# Side-chain swaps in a minibinder against an XRE family regulator

The starting design is an 86-residue minibinder that sits against a largely helical surface of its target, a DNA-binding XRE family transcriptional regulator from Staphylococcaceae. All structures and outcomes described here are computed predictions, not laboratory measurements.

Target sequence: MKKFYQLYIARNEAGESTADVGKLIGLSKASYWNRENAITNFDLAEAFILAQHYGKTIEELFPEMVHMLQKKEVS

Starting design: MDLERMKRMYKEGKTAEEIKREASKEGVPSDKVFAFFFYHMSSKEELAKAKSKEEILEILREKLGFLSESTLEKLVEDIEIIKELE

This is the structural model for those sequences.
Amino acid sequence: MKKFYQLYIARNEAGESTADVGKLIGLSKASYWNRENAITNFDLAEAFILAQHYGKTIEELFPEMVHMLQKKEVS
Amino acid sequence: MDLERMKRMYKEGKTAEEIKREASKEGVPSDKVFAFFFYHMSSKEELAKAKSKEEILEILREKLGFLSESTLEKLVEDIEIIKELE
């Protein structure tokens, strides 16, 4: 099962719900949950907002996105 | 122009969330919104000094190297437009 683990950790350490974080990027609780669990994709603007919110770089918060993009280049 | 409107909001002190929310209502593509954020809120000092498309691309390769070259080339074009609005 794929998931954005650093995002999950950051959200829980801040004591924030999926509904709370979804509001930051204009998503419902369910839509945000799908993104965090890699069922749907974050766009870069969404990733930027969350990175700013948690004080991290996109690579720090979304290493799984970086890995997926690098794997696609091999094929 | 949609980038001009985002620039006004940024100068008024609006947050990235506020700007993205308004840009989405206006139908601004998300990749242009990201280019705007990256330029003004992350790397303005270096990008403002760049004098060519090649210099911008080198900065993007360093900072956003996880993106494909074609994506970086599209971002360079958006960043050139954003710089011209300065």

The binder's third helix lays Val33, Phe34, Phe37 and Met41 across a hydrophobic patch formed by target Leu44, Ala45, Phe48, Ile49 and Ile58, while binder Ser30 hydrogen-bonds to target Asp43. From the binder's second helix, Glu17 touches target Leu24, and Lys20 lies against target Ala45 and Ile49. In a binder loop, Phe66 meets target Ile58, Glu59, Val66 and Leu69, and its neighbor Leu67 rests on target Leu44.

## 1. F66I+S68R

With F66I+S68R, predicted binding suffers greatly relative to the starting design. In the binder loop, Ile66 reaches only target Glu59, giving up the phenyl ring's contacts with Ile58, Val66 and Leu69. Binder Arg68 gains contact with target Lys72 and a hydrogen bond to the Glu73 backbone, but binder Lys20 trades its hydrophobic partners for a salt bridge to target Glu46. The new polar contacts apparently cannot repay the lost packing.

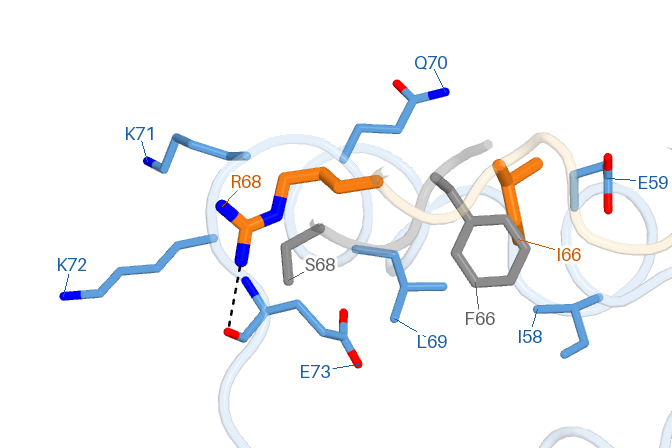
F66I+S68R near target Ile58, Glu59, Leu69, Lys72 and Glu73, with old side chains in gray, new ones in orange and target residues in blue. Only one of the repeated predictions is pictured each time, with dashes for its possible hydrogen bonds; the description keeps to bonds found in a majority of the models.

## 2. K20H+F66Y

Adding K20H+F66Y to the binder should make predicted binding tighter. On the second helix, His20 keeps target Ile49 and releases Ala45. In the loop, Tyr66 keeps target Glu59 and Val66 and exchanges Ile58 and Leu69 for Gln70. A ring with a hydroxyl may suit this partly polar surface, although contacts are also lost elsewhere and neither swap can be credited separately. Both are carried forward.

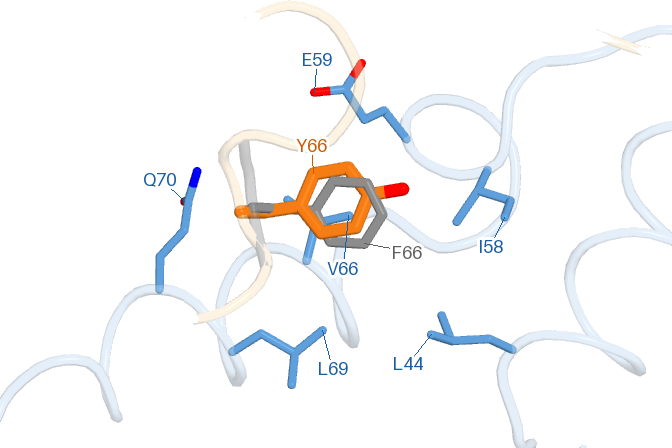
F66Y beside target Ile58, Glu59, Val66, Leu69 and Gln70.

## 3. A16I+H20L+Y66N

The A16I+H20L+Y66N variant's engagement with the target is predicted to fade sharply, and no reliable bound arrangement emerges. Binder Ala16, on the second helix, only grazes target Ile49 and Gln52, so isoleucine may crowd that spot. Leu20 replaces the ring lying on target Ile49, and Asn66 is probably too short to cover the surface that tyrosine does. Any of these could contribute.

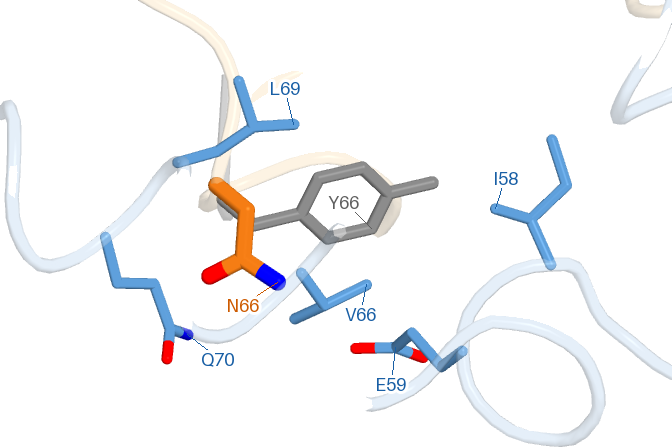
Y66N laid onto the earlier design's pose, near target Glu59, Val66 and Gln70.

## 4. F34I+F37W

F34I+F37W is expected to give a far poorer binder than the best design so far. The original third-helix rings both touch target Phe48, with Phe34 also reaching target Leu44 and Ile58, and Phe37 reaching target Ile49. The variant cannot be placed with confidence. Shortening one side chain while enlarging the other plausibly spoils the fit to the hydrophobic patch.

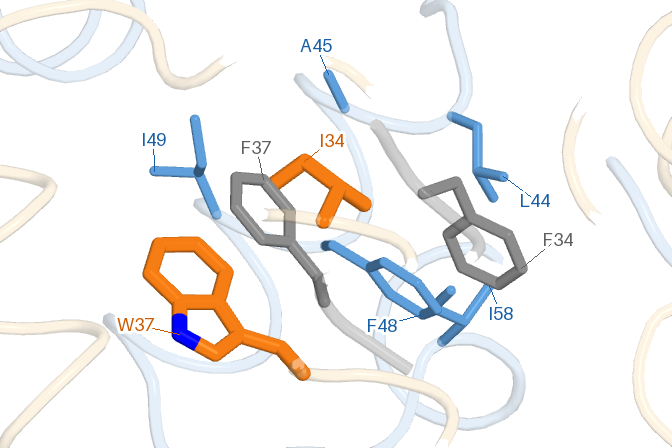
F34I+F37W with target Leu44, Ala45, Phe48, Ile49 and Ile58.

## 5. S24K+F37L

As modelled, the S24K+F37L variant may well bind about as tightly as the best design so far. Binder Ser24, on the second helix, has no stable partner, whereas the longer lysine hydrogen-bonds to the backbone of target Ile25 and Gly26. Binder Leu37 keeps target Phe48 but loses Ile49. The gain and loss may cancel, or both may be small. The variant is not kept.

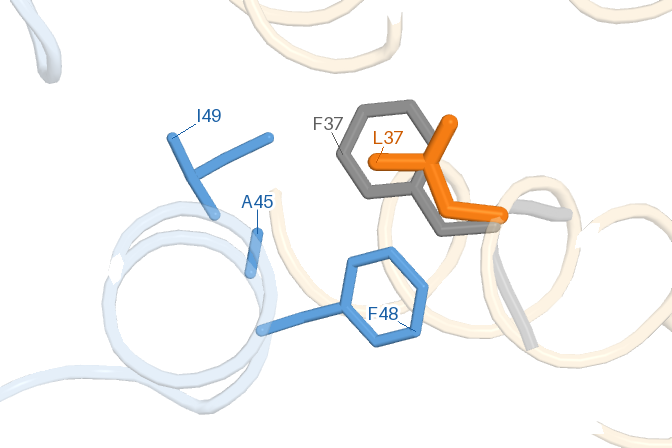
F37L beside target Ala45, Phe48 and Ile49.

## 6. E17V+F37L

With E17V+F37L, predicted binding is essentially unaffected. Binder Val17 keeps target Leu24 and binder Leu37 keeps target Phe48, but both lose target Ile49. Binder Ser30 regains its starting hydrogen bond to target Asp43, and binder Phe34 exchanges target Ile58 for Ala45. These smaller nonpolar side chains seem adequate without offering a net advantage, so the best design so far stands.

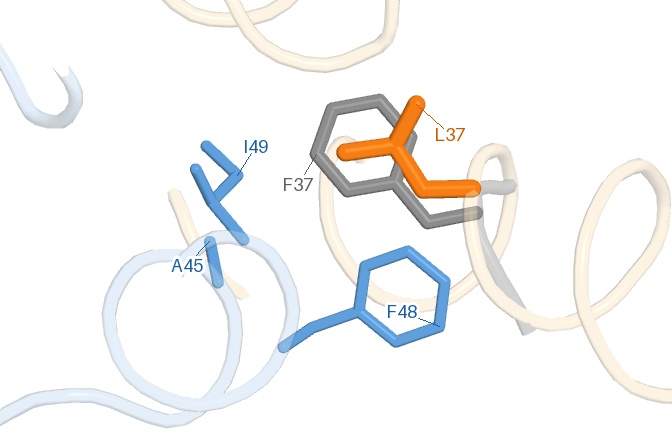
F37L with target Ala45, Phe48 and Ile49.

## 7. F34L+Y66M

Adding F34L+Y66M to the binder is predicted to make binding much weaker. Binder Leu34 still touches target Leu44 and Phe48 but not Ile58. In the loop, Met66 picks up target Ile58 and drops Gln70, while binder Leu67 leaves target Leu44. Both replacements are hydrophobic, which suggests that the broad, rigid shape of a ring matters at one or both positions.

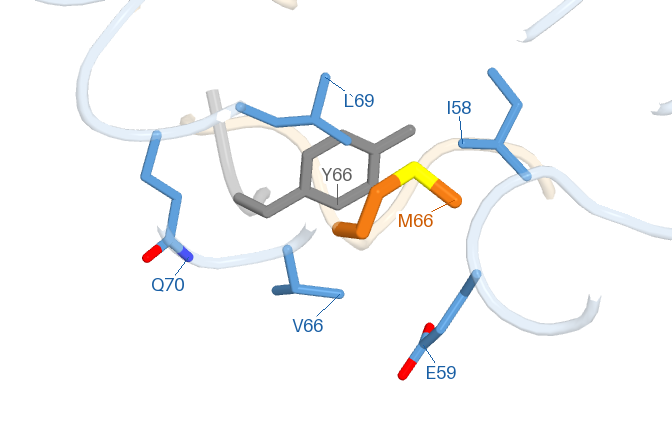
Y66M among target Ile58, Glu59, Val66, Leu69 and Gln70.

## 8. F37V+Y66H

The F37V+Y66H variant's computed engagement falls steeply, leaving no dependable picture of the complex. Valine at binder position 37 is shorter than the tolerated leucine and less favorable in a helix, so it may fail to cover target Phe48. Histidine offers target Glu59, Val66 and Gln70 a smaller, more polar ring than tyrosine. The two effects cannot be separated.

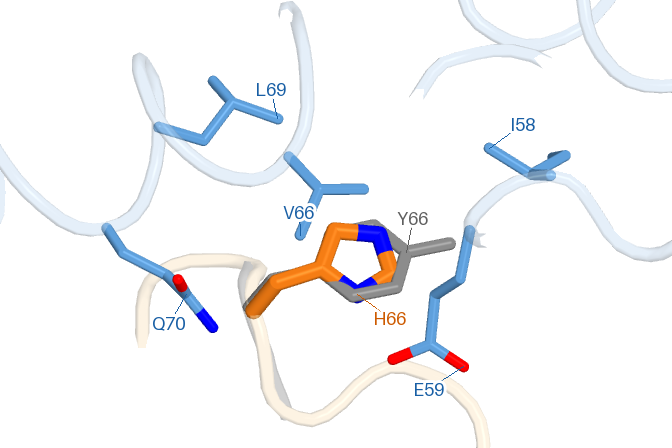
Y66H laid onto the earlier design's pose, beside target Glu59, Val66 and Gln70.

## 9. V33I+F37Y

V33I+F37Y is predicted to yield a much poorer binder than the best design so far. Isoleucine adds bulk where binder Val33 meets target Ala45, and tyrosine adds a hydroxyl where binder Phe37 meets the nonpolar target Phe48 and Ile49. This face of the third helix may have little spare room, but the variant's placement is too uncertain to confirm crowding.

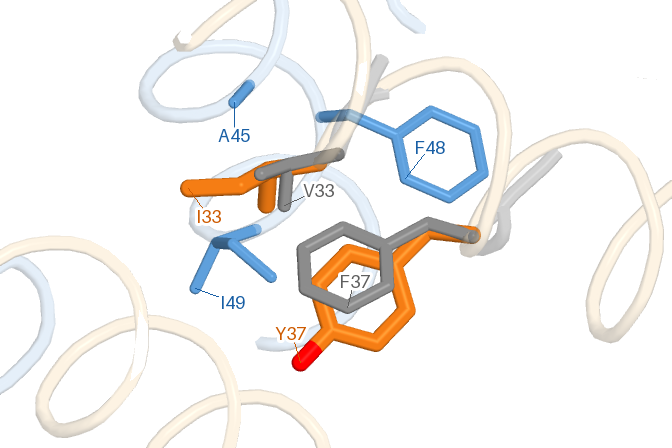
V33I+F37Y near target Ala45, Phe48 and Ile49.

## 10. F34V+F37M

As modelled, the F34V+F37M variant may well bind far less tightly than the best design so far. It removes the binder's Phe34 and Phe37 rings from target Phe48 and finds no convincing position on the target. A short valine and a flexible methionine probably make a less complete cover for the hydrophobic patch.

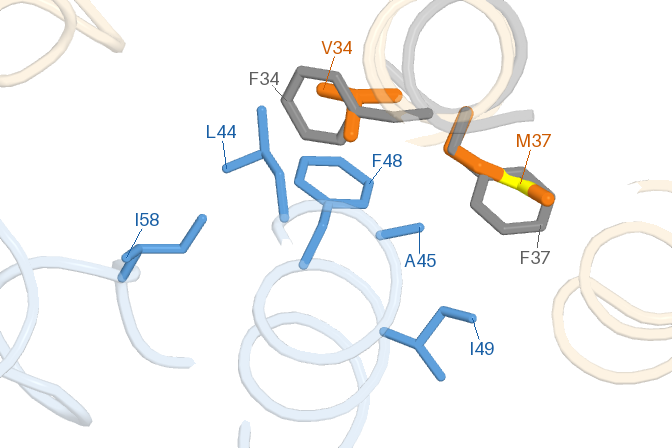
F34V+F37M beside target Leu44, Ala45, Phe48, Ile49 and Ile58.

## 11. S30N+F38D

With S30N+F38D, predicted binding suffers severely, and the new contacts cannot be assigned reliably. On the third helix, asparagine may fit less easily than the small Ser30 against target Asp43. Binder Phe38 only brushes target Phe48, but aspartate would put a charge beside that nonpolar ring and could also disturb the binder's own packing.

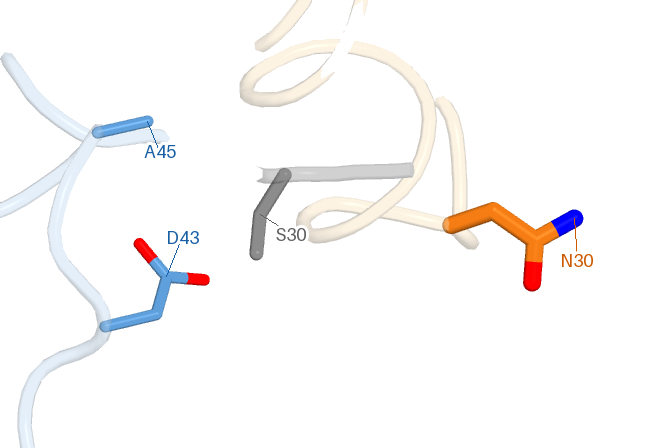
S30N laid onto the earlier design's pose, near target Asp43 and Ala45.

## 12. L3F+E17V+F37L

Adding L3F+E17V+F37L to the binder is expected to make binding tighter. The interface resembles that of variant 6: binder Val17 rests on target Leu24, binder Leu37 on target Phe48, and binder Ser30 hydrogen-bonds to target Asp43.

The two variants differ only by L3F, which points to that swap as the source of the gain in this setting. Yet position 3, on the binder's first helix, makes no lasting target contact before or after, so the contacts do not explain the result. An effect on the binder's own fold is possible. All three swaps are carried forward.

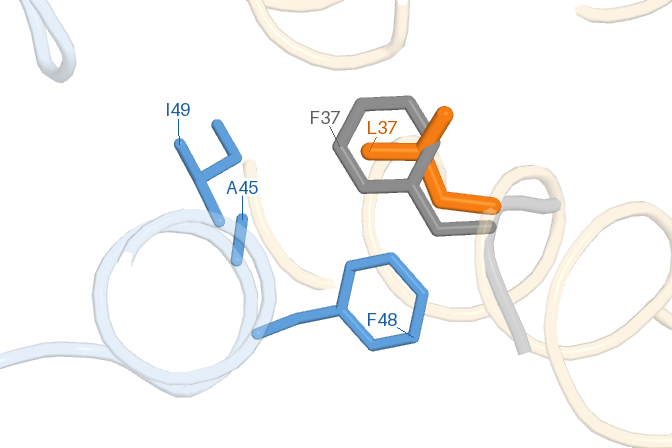
F37L near target Ala45, Phe48 and Ile49.

## 13. V17A+V33N+F34L

The V17A+V33N+F34L variant's engagement is predicted to fade greatly, with no trustworthy binding mode. Alanine shortens the binder's reach toward target Leu24, asparagine puts a polar amide opposite target Ala45, and leucine replaces the ring spanning target Leu44, Ala45 and Phe48. Each swap removes nonpolar surface, a likely shared cause.

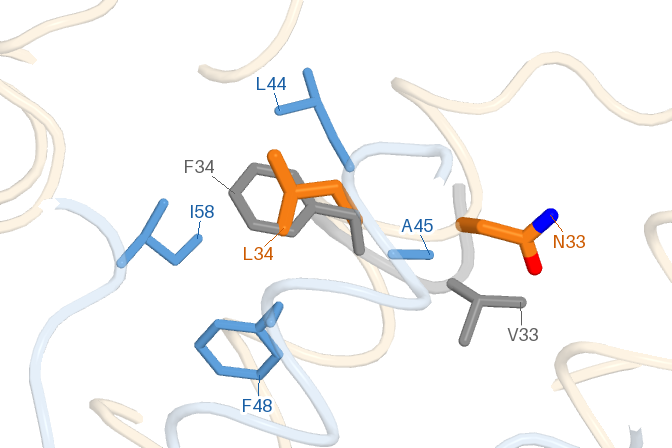
V33N+F34L with target Leu44, Ala45, Phe48 and Ile58.

## 14. S24K+S42G

S24K+S42G is predicted to give a better binder than the best design so far. Binder Lys24 again hydrogen-bonds to the backbone of target Ile25 and Gly26, where a helix gives way to a loop and carbonyl groups can accept bonds from an amine. On the third helix, Gly42 nearly loses the contact that serine makes with target Phe48, while binder Leu37 gains target Ile49.

The same hydrogen bonds bring no net gain in variant 5, so lysine cannot take sole credit; glycine may let the helix settle more closely. Both swaps are carried forward.

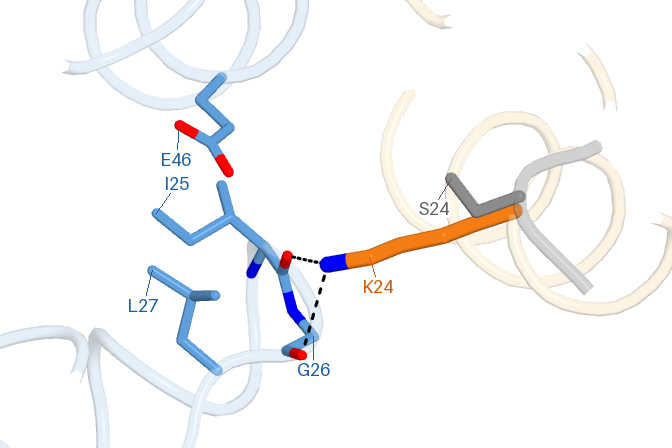
S24K beside target Ile25, Gly26, Leu27 and Glu46.

## 15. G42M+L67I

As modelled, the G42M+L67I variant may well bind far less tightly than the best design so far. Binder Met42 restores contact with target Phe48, and Ile67 in the loop keeps target Leu44, but binder Leu37 loses target Ile49. Methionine may prop the helix away, or isoleucine's branching may strain the loop. These modest contact changes do not fully explain so large a drop.

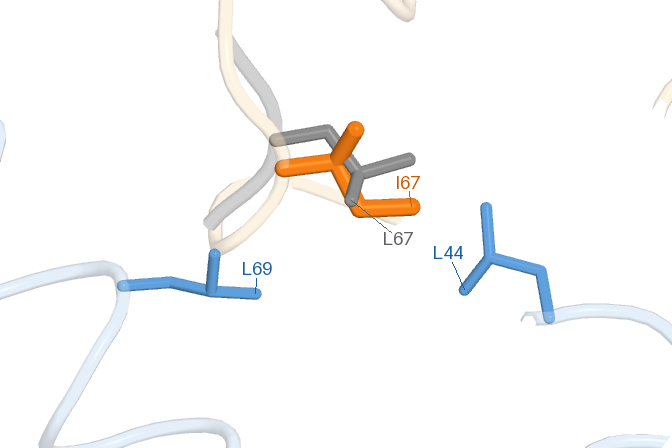
L67I near target Leu44 and Leu69.

## 16. H20Y+F34L

With H20Y+F34L, computed binding suffers heavily. Binder His20 lies on target Ile25 and Ile49, whereas Tyr20 hydrogen-bonds to target Asp43 and Glu46 and touches Ala45 and Ile49. Meanwhile, binder Val33 and Leu34 both lack contact with target Ala45, and binder Lys24 loses its backbone hydrogen bonds and sits near the likewise positive target Arg35. The new bonds seem insufficient to offset these disruptions.

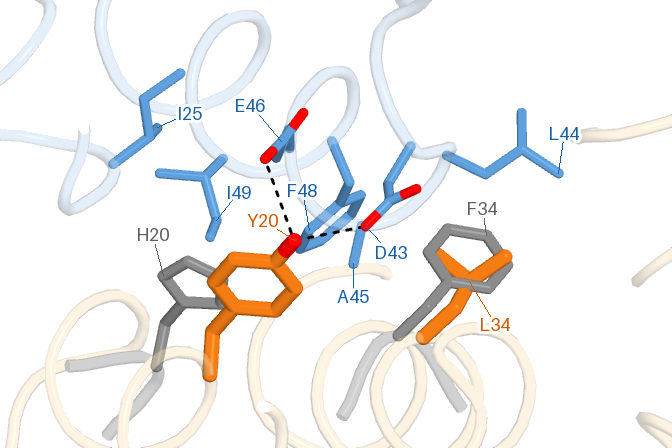
H20Y+F34L among target Asp43, Leu44, Ala45, Glu46, Phe48 and Ile49.

## 17. K24S+F34L

Adding K24S+F34L to the binder should make predicted binding much weaker. Binder Ser24 cannot maintain the hydrogen bonds to target Ile25 and Gly26, and binder Leu34 keeps target Leu44 and Phe48 but loses Ala45. Every variant that replaces binder Phe34 fares far worse, which implicates the missing ring, although that position is never changed alone.

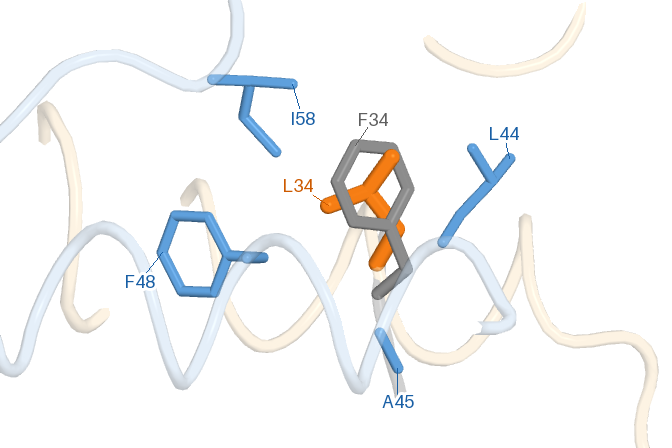
F34L beside target Leu44, Ala45, Phe48 and Ile58.

## The final design and what the target wants

The best design overall is variant 14, which carries L3F+E17V+K20H+S24K+F37L+S42G+F66Y. It is predicted to bind far better than the starting design, and its interface is modelled with confidence.

Final design: MDFERMKRMYKEGKTAVEIHREAKKEGVPSDKVFAFLFYHMGSKEELAKAKSKEEILEILREKLGYLSESTLEKLVEDIEIIKELE

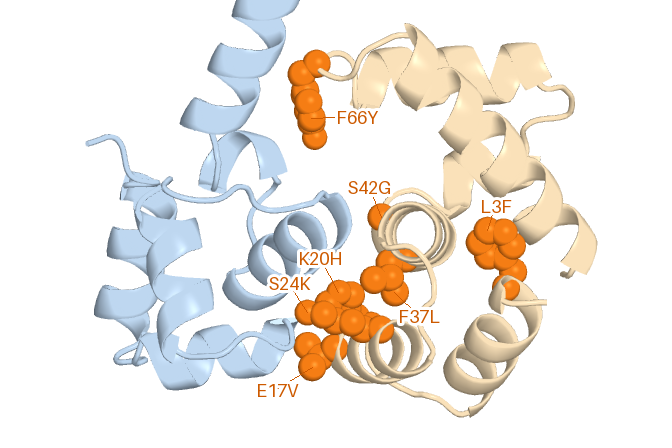
The whole final complex, with the target in pale blue, the binder in pale orange and side chains that differ from the start as orange spheres.

The predictions favor a closely fitted hydrophobic face over target Leu44, Ala45, Phe48 and Ile49. On the binder, that means phenylalanine at 34, valine at 33 and leucine or phenylalanine at 37, supported by Phe38, Met41 and Leu67. They also favor a large aromatic ring at binder position 66, where tyrosine spans target Glu59, Val66, Leu69 and Gln70.

Around this core, the favored design sets Val17 against target Leu24 and His20 against target Ile25 and Ile49. Its Lys24 hydrogen-bonds to the target backbone at Ile25 and Gly26, and its Ser30 to target Asp43. It also keeps position 42 small and has phenylalanine at 3, outside the interface.

The predictions disfavor variants that shrink the rings at binder positions 34 or 66, add bulk at 33, 37 or 42, or bring polar or charged groups onto the hydrophobic patch. Because the swaps come in combinations, these are patterns rather than proven single-residue rules. In these models, new hydrogen bonds at the rim do not make up for lost aromatic packing at binder positions 34 and 66.